Nanobody designs against elongation factor 1-beta

Target, elongation factor 1-beta: MGNVVITAKIYADDPASFEDIKSSISRLGRLADSRIEDVGFGAKVLKVLIVMPDTAGGDIEEKLKAIKGVSQVQVEDVSLMA

Starting nanobody (both chains are numbered sequentially): QVQLQESGGGLVQAGGSLRLSCAASGSTLTPFLSGWYRQAPGKEREFVATIYRSGYTKYADSVKGRFTISRDNAKNTVYLQMNSLKPEDTAVYYCAVFIVTSGRGGRSYAYWGQGTQVTVSS

Co-folded model of the target and the binder:
């Protein structure tokens, strides 16, 4: 049984939403790491590392975009892990 | 390639009002955020106001209650309504947009306007 490791940038409608967004991500998979970074123009992005079973169906970026408060998702990497 | 054109600047007496416009061309994508920045002579460019694609807004403390940012998506235009103007509001005002595309090939782009002068006399 293997896992998928996903690194993504999460842009929110309101930066105050990041804590709620992190909670929602934790219901999708294991939120192994997260940090908030400045990206200019007063904007912030939530960078996340998510671990999910490799048998999880569906498009991870669509699942992330469906979370309340999420505006845009940029999936940076998807890797398999034992 | 996005191009931004500011308009509506000028000379106004303290206590007066101006409305700045920022018309965007070259893209149909709604920016993740659009904003106004200003730069007075000898000072660094500073944040004034931003509006997110969602409609969420932020303002610098120095302009809260006096300035209002808004957007007309049909005209691809962002506005800054400036009321109760003070001499310290004198600056070149710049429009900027930050465009984010989703996906594994997603990109982030920043575009700036050329600026419009606002001068507030005492």
């Amino acid at each position: 049984m293997g896992n998928v490791v996903i690194t993504a940038k999460i842009y929110a409608d309101d930066p105050a939403s990041f804590e709620d967004i992190k909670s929602s991500i934790s219901r999708l998979g294991r939120l192994a790491d997260s940090r908030i970074e400045d990206v200019g123009f007063g904007a912030k992005v939530l960078k996340v590392l998510i671990v999910m079973p490799d048998t999880a169906g569906g498009d991870i970026e669509e699942k992330l975009k469906a979370i309340k408060g999420v505006s845009q998702v940029q999936v940076e990497d998807v890797s398999l892990m034992a | 390639q996005v191009q931004l054109q500011e308009s509506g600047g000028g000379l106004v007496q303290a206590g007066g009002s101006l409305r700045l416009s920022c018309a965007a061309s070259g893209s149909t994508l709604t920016p993740f955020l659009s904003g106004w920045y200003r730069q007075a002579p000898g000072k660094e460019r500073e944040f004034v106001a931003t509006i997110y694609r969602s409609g969420y807004t932020k303002y610098a403390d120095s302009v809260k209650g006096r300035f209002t940012i808004s957007r007309d998506n049909a005209k691809n235009t962002v506005y800054l309504q400036m009321n109760s103007l003070k001499p310290e509001d004198t600056a070149v005002y710049y429009c900027a947009v930050f465009i984010v595309t989703s996906g594994r090939g997603g990109r982030s782009y920043a575009y700036w306007g050329q600026g419009t002068q606002v001068t507030v006399s005492s």

All structures and binding outcomes here are predictions from modeled interfaces, not measurements.

Trial 1. The binder receives R53S and Y56F in CDR2 and G103R in CDR3. The starting design has no reliable pose, so the old residues have no assignable contacts. The variant comes out behind in the prediction. It cannot be placed reliably either, which leaves the drop unexplained, and the start remains the incumbent, the best design so far.

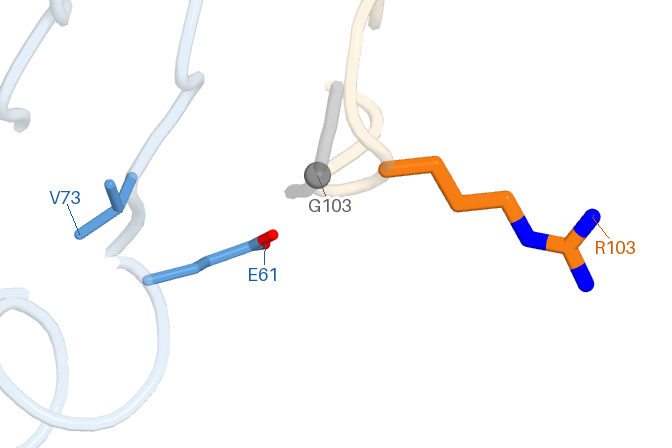
G103R near target E61 and V73, with the old side chain gray, the new one orange and target residues blue. The close-ups each come from a single predicted structure, whose polar contacts are dashed; the text follows the consensus of the predictions, so the two can differ.

Trial 2. Y52F removes a hydroxyl in CDR2, and A96F adds an aromatic ring at the base of CDR3. Neither old residue has known contacts. Computed binding goes up, and this becomes the incumbent. A credible pose emerges, with binder F52 against target A43 and binder F96 against target F41. Burying nonpolar surface around these target residues probably helps, though the credit cannot be divided between the replacements.

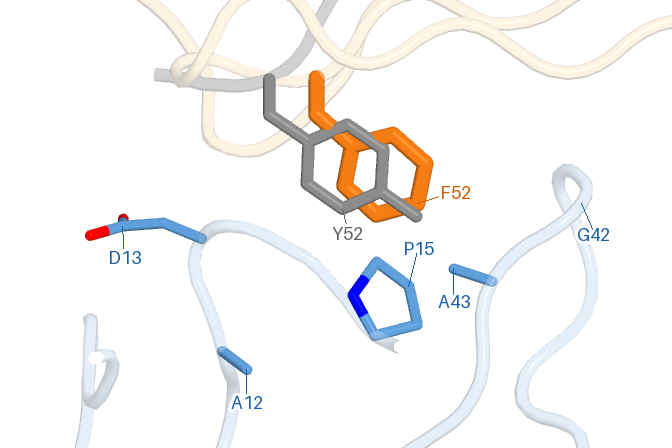
Y52F with target A12, D13, P15, G42 and A43.

Trial 3. L33Y puts a tyrosine in place of a CDR1 leucine that rests on target F41. The replacement is expected to hurt badly, and it is dropped. The model no longer settles on a pose. Perhaps the larger, stiffer side chain does not fit among the binder's present neighboring residues.

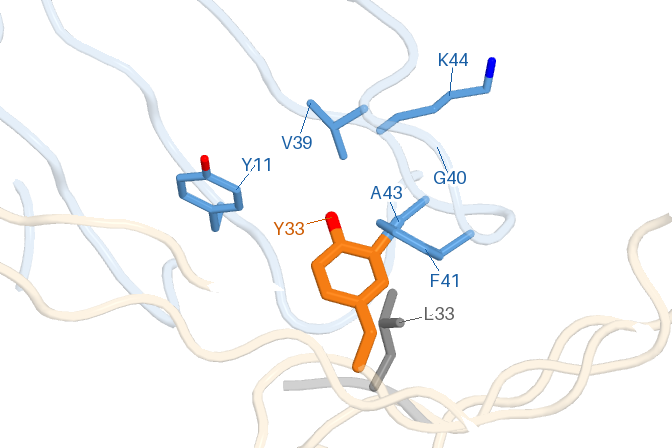
L33Y with target Y11, V39, F41, A43 and K44.

Trial 4. Next door, binder F32 lies against target Y11 and A12, and F32R trades its ring for a long, charged side chain. Computed binding falls sharply, so the incumbent stays. No dependable pose remains. Arginine is costly to strip of water and is probably a poor cover for this largely nonpolar patch.

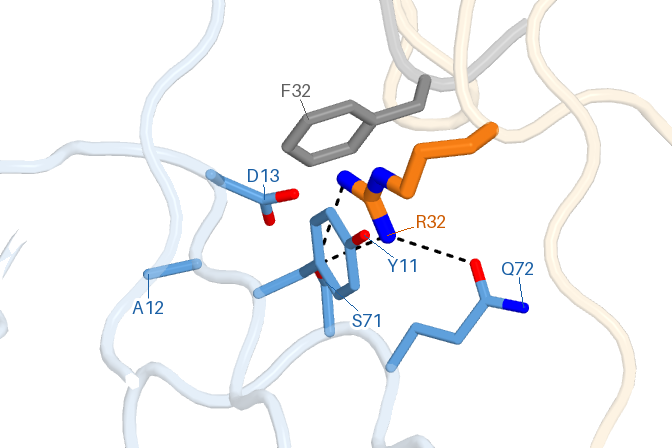
F32R with target Y11, A12, D13, S71 and Q72.

Trial 5. F32D places the opposite charge at that same contact with target Y11 and A12, while G106Q replaces a CDR3 glycine that grazes target Q74. The pair comes out behind in the prediction and is discarded. Binder D32 hydrogen-bonds to target Q72, and Q106 still only grazes Q74. Binder V100 gains contact with Q74, but L33 leaves target F41, and the backbones of V100 and S102 lose their bonds to Q72. The new polar contact may not repay the lost packing and backbone bonds.

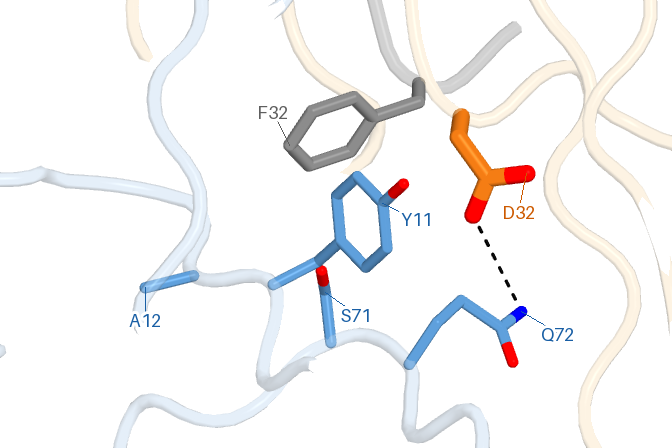
F32D with target Y11, A12, S71 and Q72.

Trial 6. F52W and F96W enlarge the binder rings that touch target A43 and F41, respectively. The variant lands far behind in the prediction and is set aside. It has no trustworthy pose. Tryptophan may be too bulky at one or both sites, a reminder that more nonpolar surface is useful only where it fits.

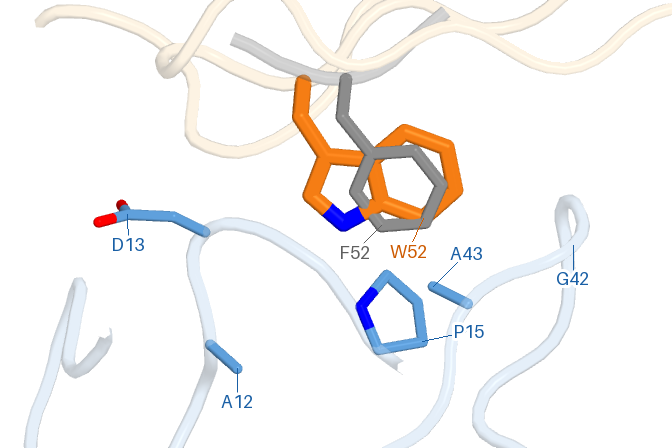
F52W with target A12, D13, P15, G42 and A43.

Trial 7. R53M, R107Q and S108F come together. Binder R53 brushes target S71 and Q72, the backbone of R107 bonds to target Q74, and S108 hydrogen-bonds to target Y11 and Q74. Computed binding goes down steeply, and none is kept. The pose becomes uncertain. S108F is a plausible culprit, since it swaps a small hydroxyl for a large ring that cannot make such bonds, but it is not tested alone.

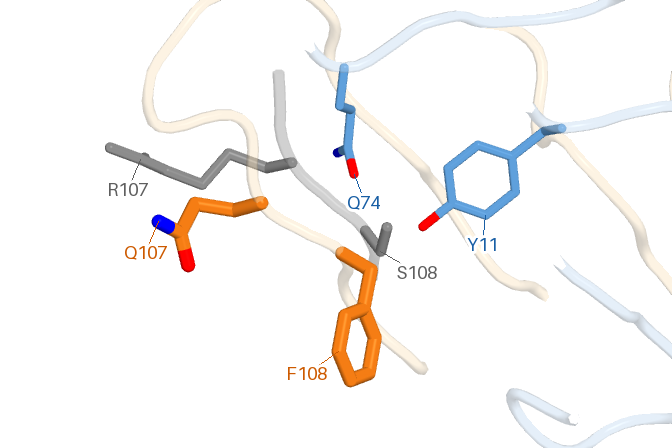
S108F and R107Q with target Y11 and Q74.

Trial 8. S54N alters a CDR2 serine that sits against target D13. V100L lengthens a CDR3 valine that contacts target Y11 and Q72 and bonds to Q72 through its backbone. Together they are expected to hurt, and the incumbent holds. With no reliable pose for the variant, contacts cannot show which replacement is responsible.

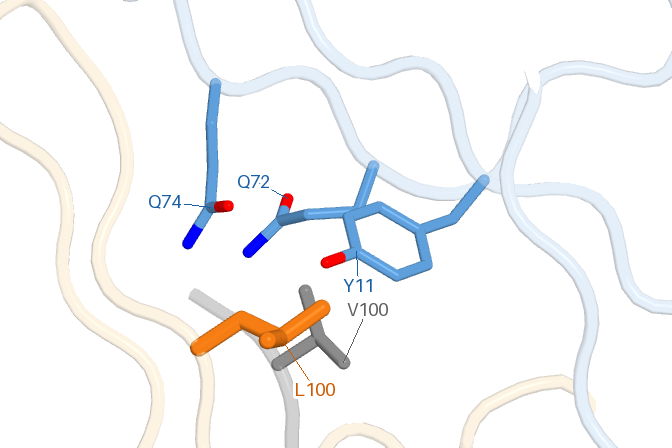
V100L with target Y11, Q72 and Q74.

Trial 9. T101S removes a methyl group from a CDR3 residue whose backbone hydrogen-bonds to target Q74. Computed binding is about level, so the threonine stays. Serine makes the same bond. Because that contact belongs to the main chain, the methyl probably contributes little.

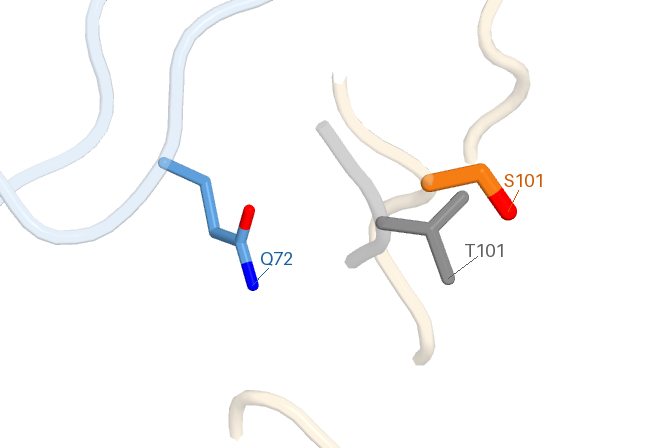
T101S with target Q72.

Trial 10. V100L returns alone, at the valine that touches target Y11 and Q72. The prediction hardly moves, and the incumbent is retained. Leucine preserves both contacts and the backbone bond to Q72. Elsewhere, binder R53 and K58 gain bonds to the target backbone and Y56 shifts from target P15 to D13, while binder F32 and S54 lose contact with target A12 and D13, respectively. Either aliphatic side chain seems acceptable, which points to S54N, alone or in combination, as the trouble in trial 8.

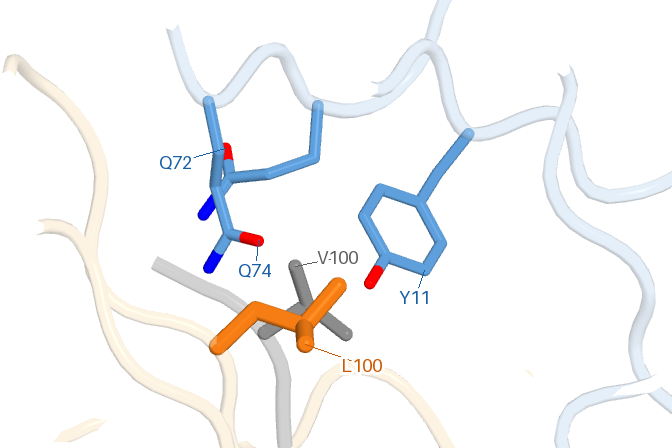
V100L with target Y11, Q72 and Q74.

Trial 11. G106R installs a long, charged side chain at the glycine that skims target Q74. Computed binding goes down, and the glycine stays. Yet binder R106 lies against target Q74 and V75 and bonds to the V75 backbone. Binder R53, Y56 and K58 shift as in trial 10, F32 leaves target A12, and S102 loses its backbone bond to target Q72. Accommodating arginine may disturb CDR3 enough to outweigh its added contacts.

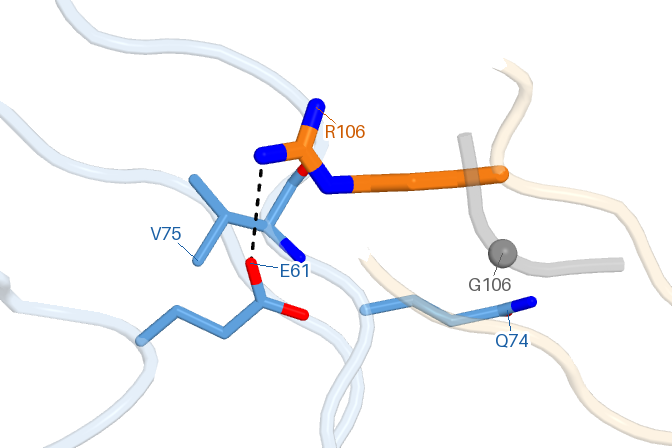
G106R with target E61, Q74 and V75.

Trial 12. T50H, V100Y and G106H introduce rings. Binder T50 in CDR2 hydrogen-bonds to the backbone of target F41, V100 contacts target Y11 and Q72, and G106 lightly touches target Q74. The set is expected to hurt severely and is not kept. The model finds no convincing pose. Crowding or loss of the threonine's bond could account for this, but the effects cannot be separated.

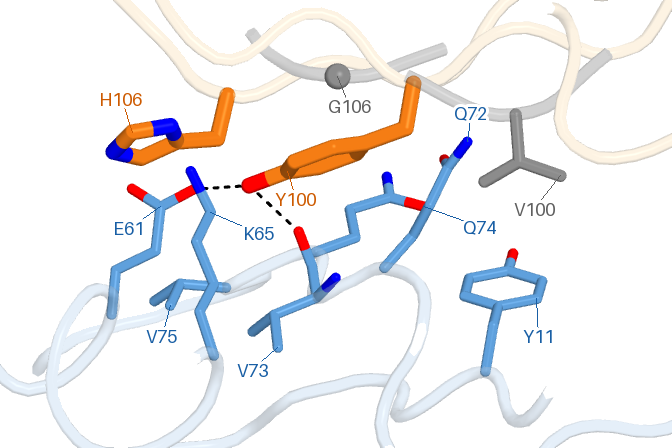
V100Y and G106H with target Y11, E61, K65 and Q72 through V75.

Trial 13. F98L exchanges a CDR3 ring that presses on target F41 for a smaller, branched side chain. This design comes out ahead in the prediction and becomes the incumbent. Binder L98 still contacts F41, so the contacts alone do not explain the gain. Leucine may fit more comfortably in a space shared with binder L33 and F96.

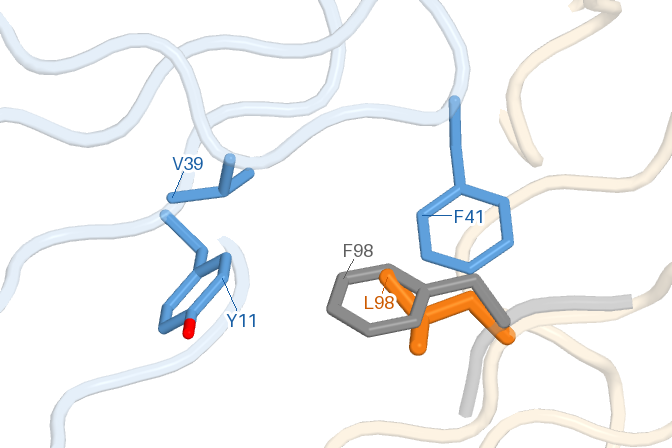
F98L with target Y11, V39 and F41.

Trial 14. L33E and F96L change binder residues that both lie against target F41, and V100T adds a hydroxyl at the contact with target Y11 and Q72. Computed binding drops a long way, leaving the incumbent in place. No firm pose survives. A charge beside F41, a smaller residue at 96 and a more polar one at 100 could each weaken nonpolar packing.

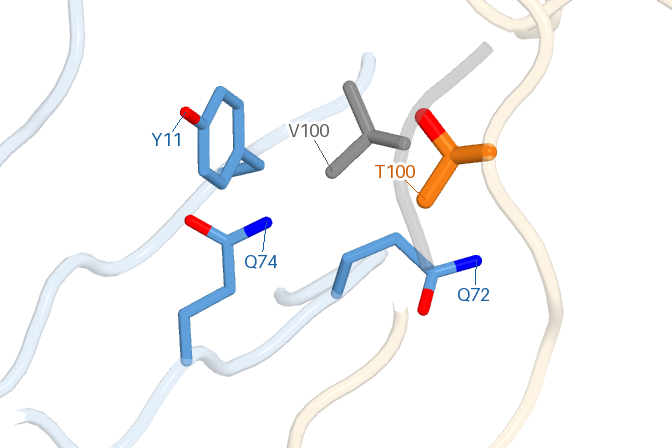
V100T with target Y11, Q72 and Q74, the variant laid onto the earlier design's pose.

Trial 15. F32N is paired with V100T. Binder F32 now touches target Y11, A12 and S71, while V100 touches target Y11 and Q72. The pair comes out far behind in the prediction and is rejected. Again the binder cannot be placed with confidence. Both replacements add polarity beside Y11, which plausibly prefers nonpolar neighbors, although neither is isolated.

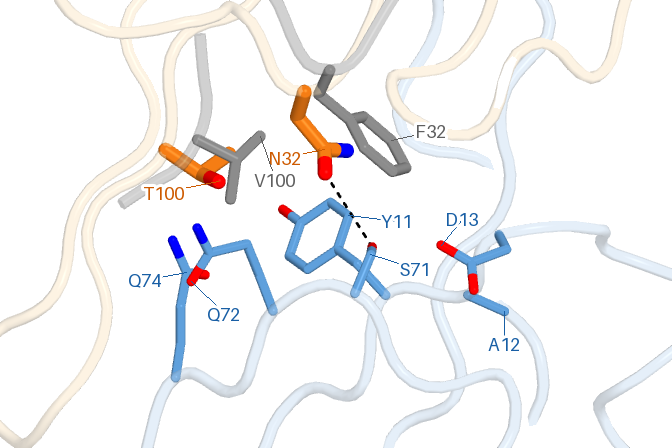
F32N and V100T with target Y11, A12, D13, S71, Q72 and Q74.

Trial 16. L33G and L98V shrink binder leucines that both contact target F41. Computed binding is essentially unchanged, and the leucines are retained. Binder V98 still reaches F41, G33 makes no lasting contact, and F32 moves from target A12 to A43. The side chain at 33 thus appears dispensable in this setting, perhaps because other residues still cover F41.

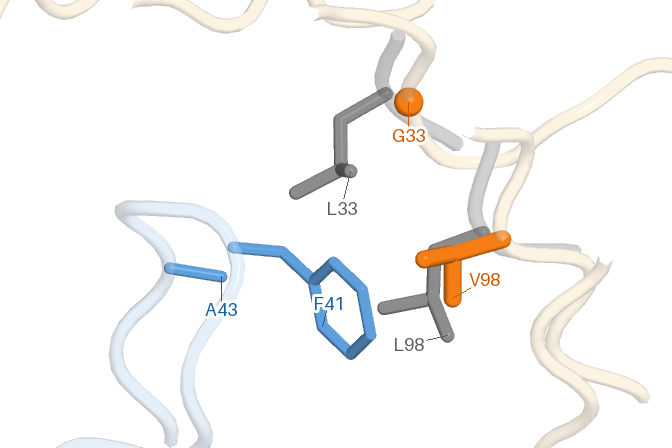
L98V and L33G with target F41 and A43.

Trial 17. F32L, L33Y and A110T are combined. Binder F32 contacts target Y11, A12 and S71, while L33 and the CDR3 residue A110 contact target F41. The combination is expected to help and takes over as incumbent. Binder L32 lies against target Y11, S71 and Q72, Y33 spans F41 and A43, and T110 stays on F41. Binder R53 gains a bond to the S71 backbone and V100 reaches target Q74. Binder S102 trades its bonds to target Q72 and V73 for one to E61, and G103 lets go of V73. L33Y alone was strongly disfavored in trial 3, so context matters: the smaller leucines now at 32 and 98 may leave room for its ring.

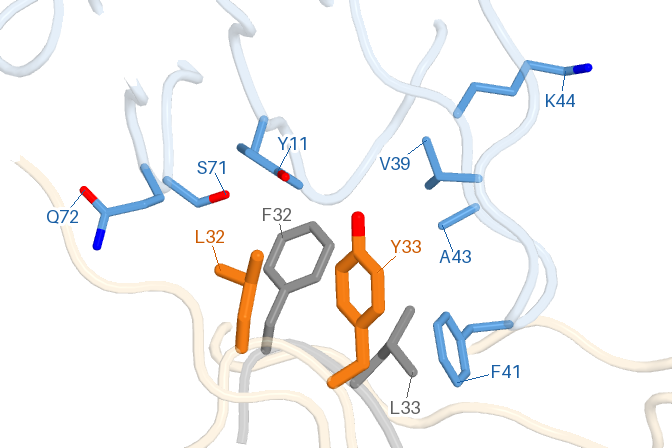
F32L and L33Y with target Y11, V39, F41, A43, K44, S71 and Q72.

Trial 18. Y33P puts proline in place of the tyrosine covering target F41 and A43. Computed binding goes down heavily, so the tyrosine remains. Binder P33 only skims A43, and L32 loses target S71 and Q72, although G103 regains its backbone bond to target V73. Since glycine was tolerated at 33 in an earlier setting, lost bulk may not be the whole story. Proline's constrained backbone may also distort CDR1.

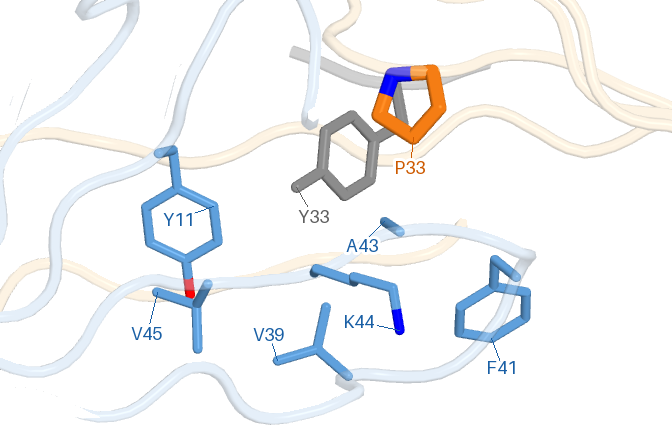
Y33P with target Y11, V39, F41, A43, K44 and V45.

Trial 19. I99V, G106S and R107Y all fall in CDR3. Binder I99 has no consistent target contact, while G106 and R107 bond to target Q74 through their backbones. The variant comes out ahead in the prediction and is the new incumbent. Binder V99 remains off the interface, S106 just brushes Q74, and Y107 keeps the backbone bond. Binder R53 gains a backbone bond to target D13, and L32 loses target Q72. These shifts do not clearly explain the gain, which may reflect a better loop shape.

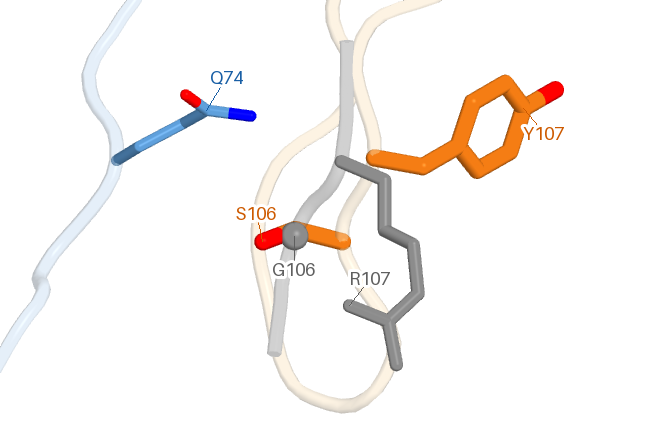
R107Y and G106S with target Q74.

The design from trial 19 is the best overall, with a confidently modeled interface and predicted binding far above the start. It carries F32L, L33Y, Y52F, A96F, F98L, I99V, G106S, R107Y and A110T.

Final nanobody: QVQLQESGGGLVQAGGSLRLSCAASGSTLTPLYSGWYRQAPGKEREFVATIFRSGYTKYADSVKGRFTISRDNAKNTVYLQMNSLKPEDTAVYYCFVLVVTSGRGSYSYTYWGQGTQVTVSS

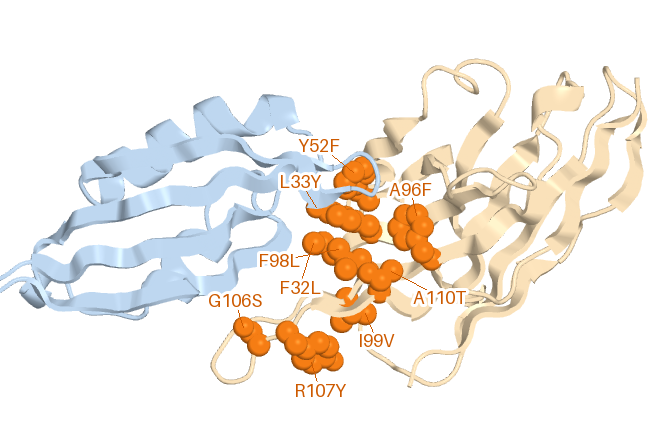
The whole final complex, with the target pale blue, the binder pale orange and side chains that differ from the start as orange spheres.

The predictions favor, above all, a snug, mostly nonpolar enclosure for target F41. Binder Y33, F96, L98 and T110 provide it along with framework Y37 and F47, while Y37 and T50 hydrogen-bond to the F41 backbone. Position 98 does better with leucine than phenylalanine, and tyrosine at 33 is favored only in suitable surroundings. Nearby, binder F52 covers target A43 and D13.

Target Y11 appears to want nonpolar partners of moderate size, such as leucine at binder position 32 and valine or leucine at 100. Polar contacts surround this core. The binder backbone at 100, 101 and 107 bonds to target Q72 or Q74, S108 adds a bond to Q74, and S102 and G103 reach target K65 and E61. In CDR2, R53 and S54 bond to target D13, and Y56 lies along target D13 to P15.

The predictions argue against charge at binder position 32, proline at 33 and arginine at 106. On the weaker evidence of combined replacements, they also discourage tryptophan at 52 and 96, polar residues at 32 and 100, and enlarging T50, S54 or S108. They favor side chains that fit with their neighbors over those that simply add contacts.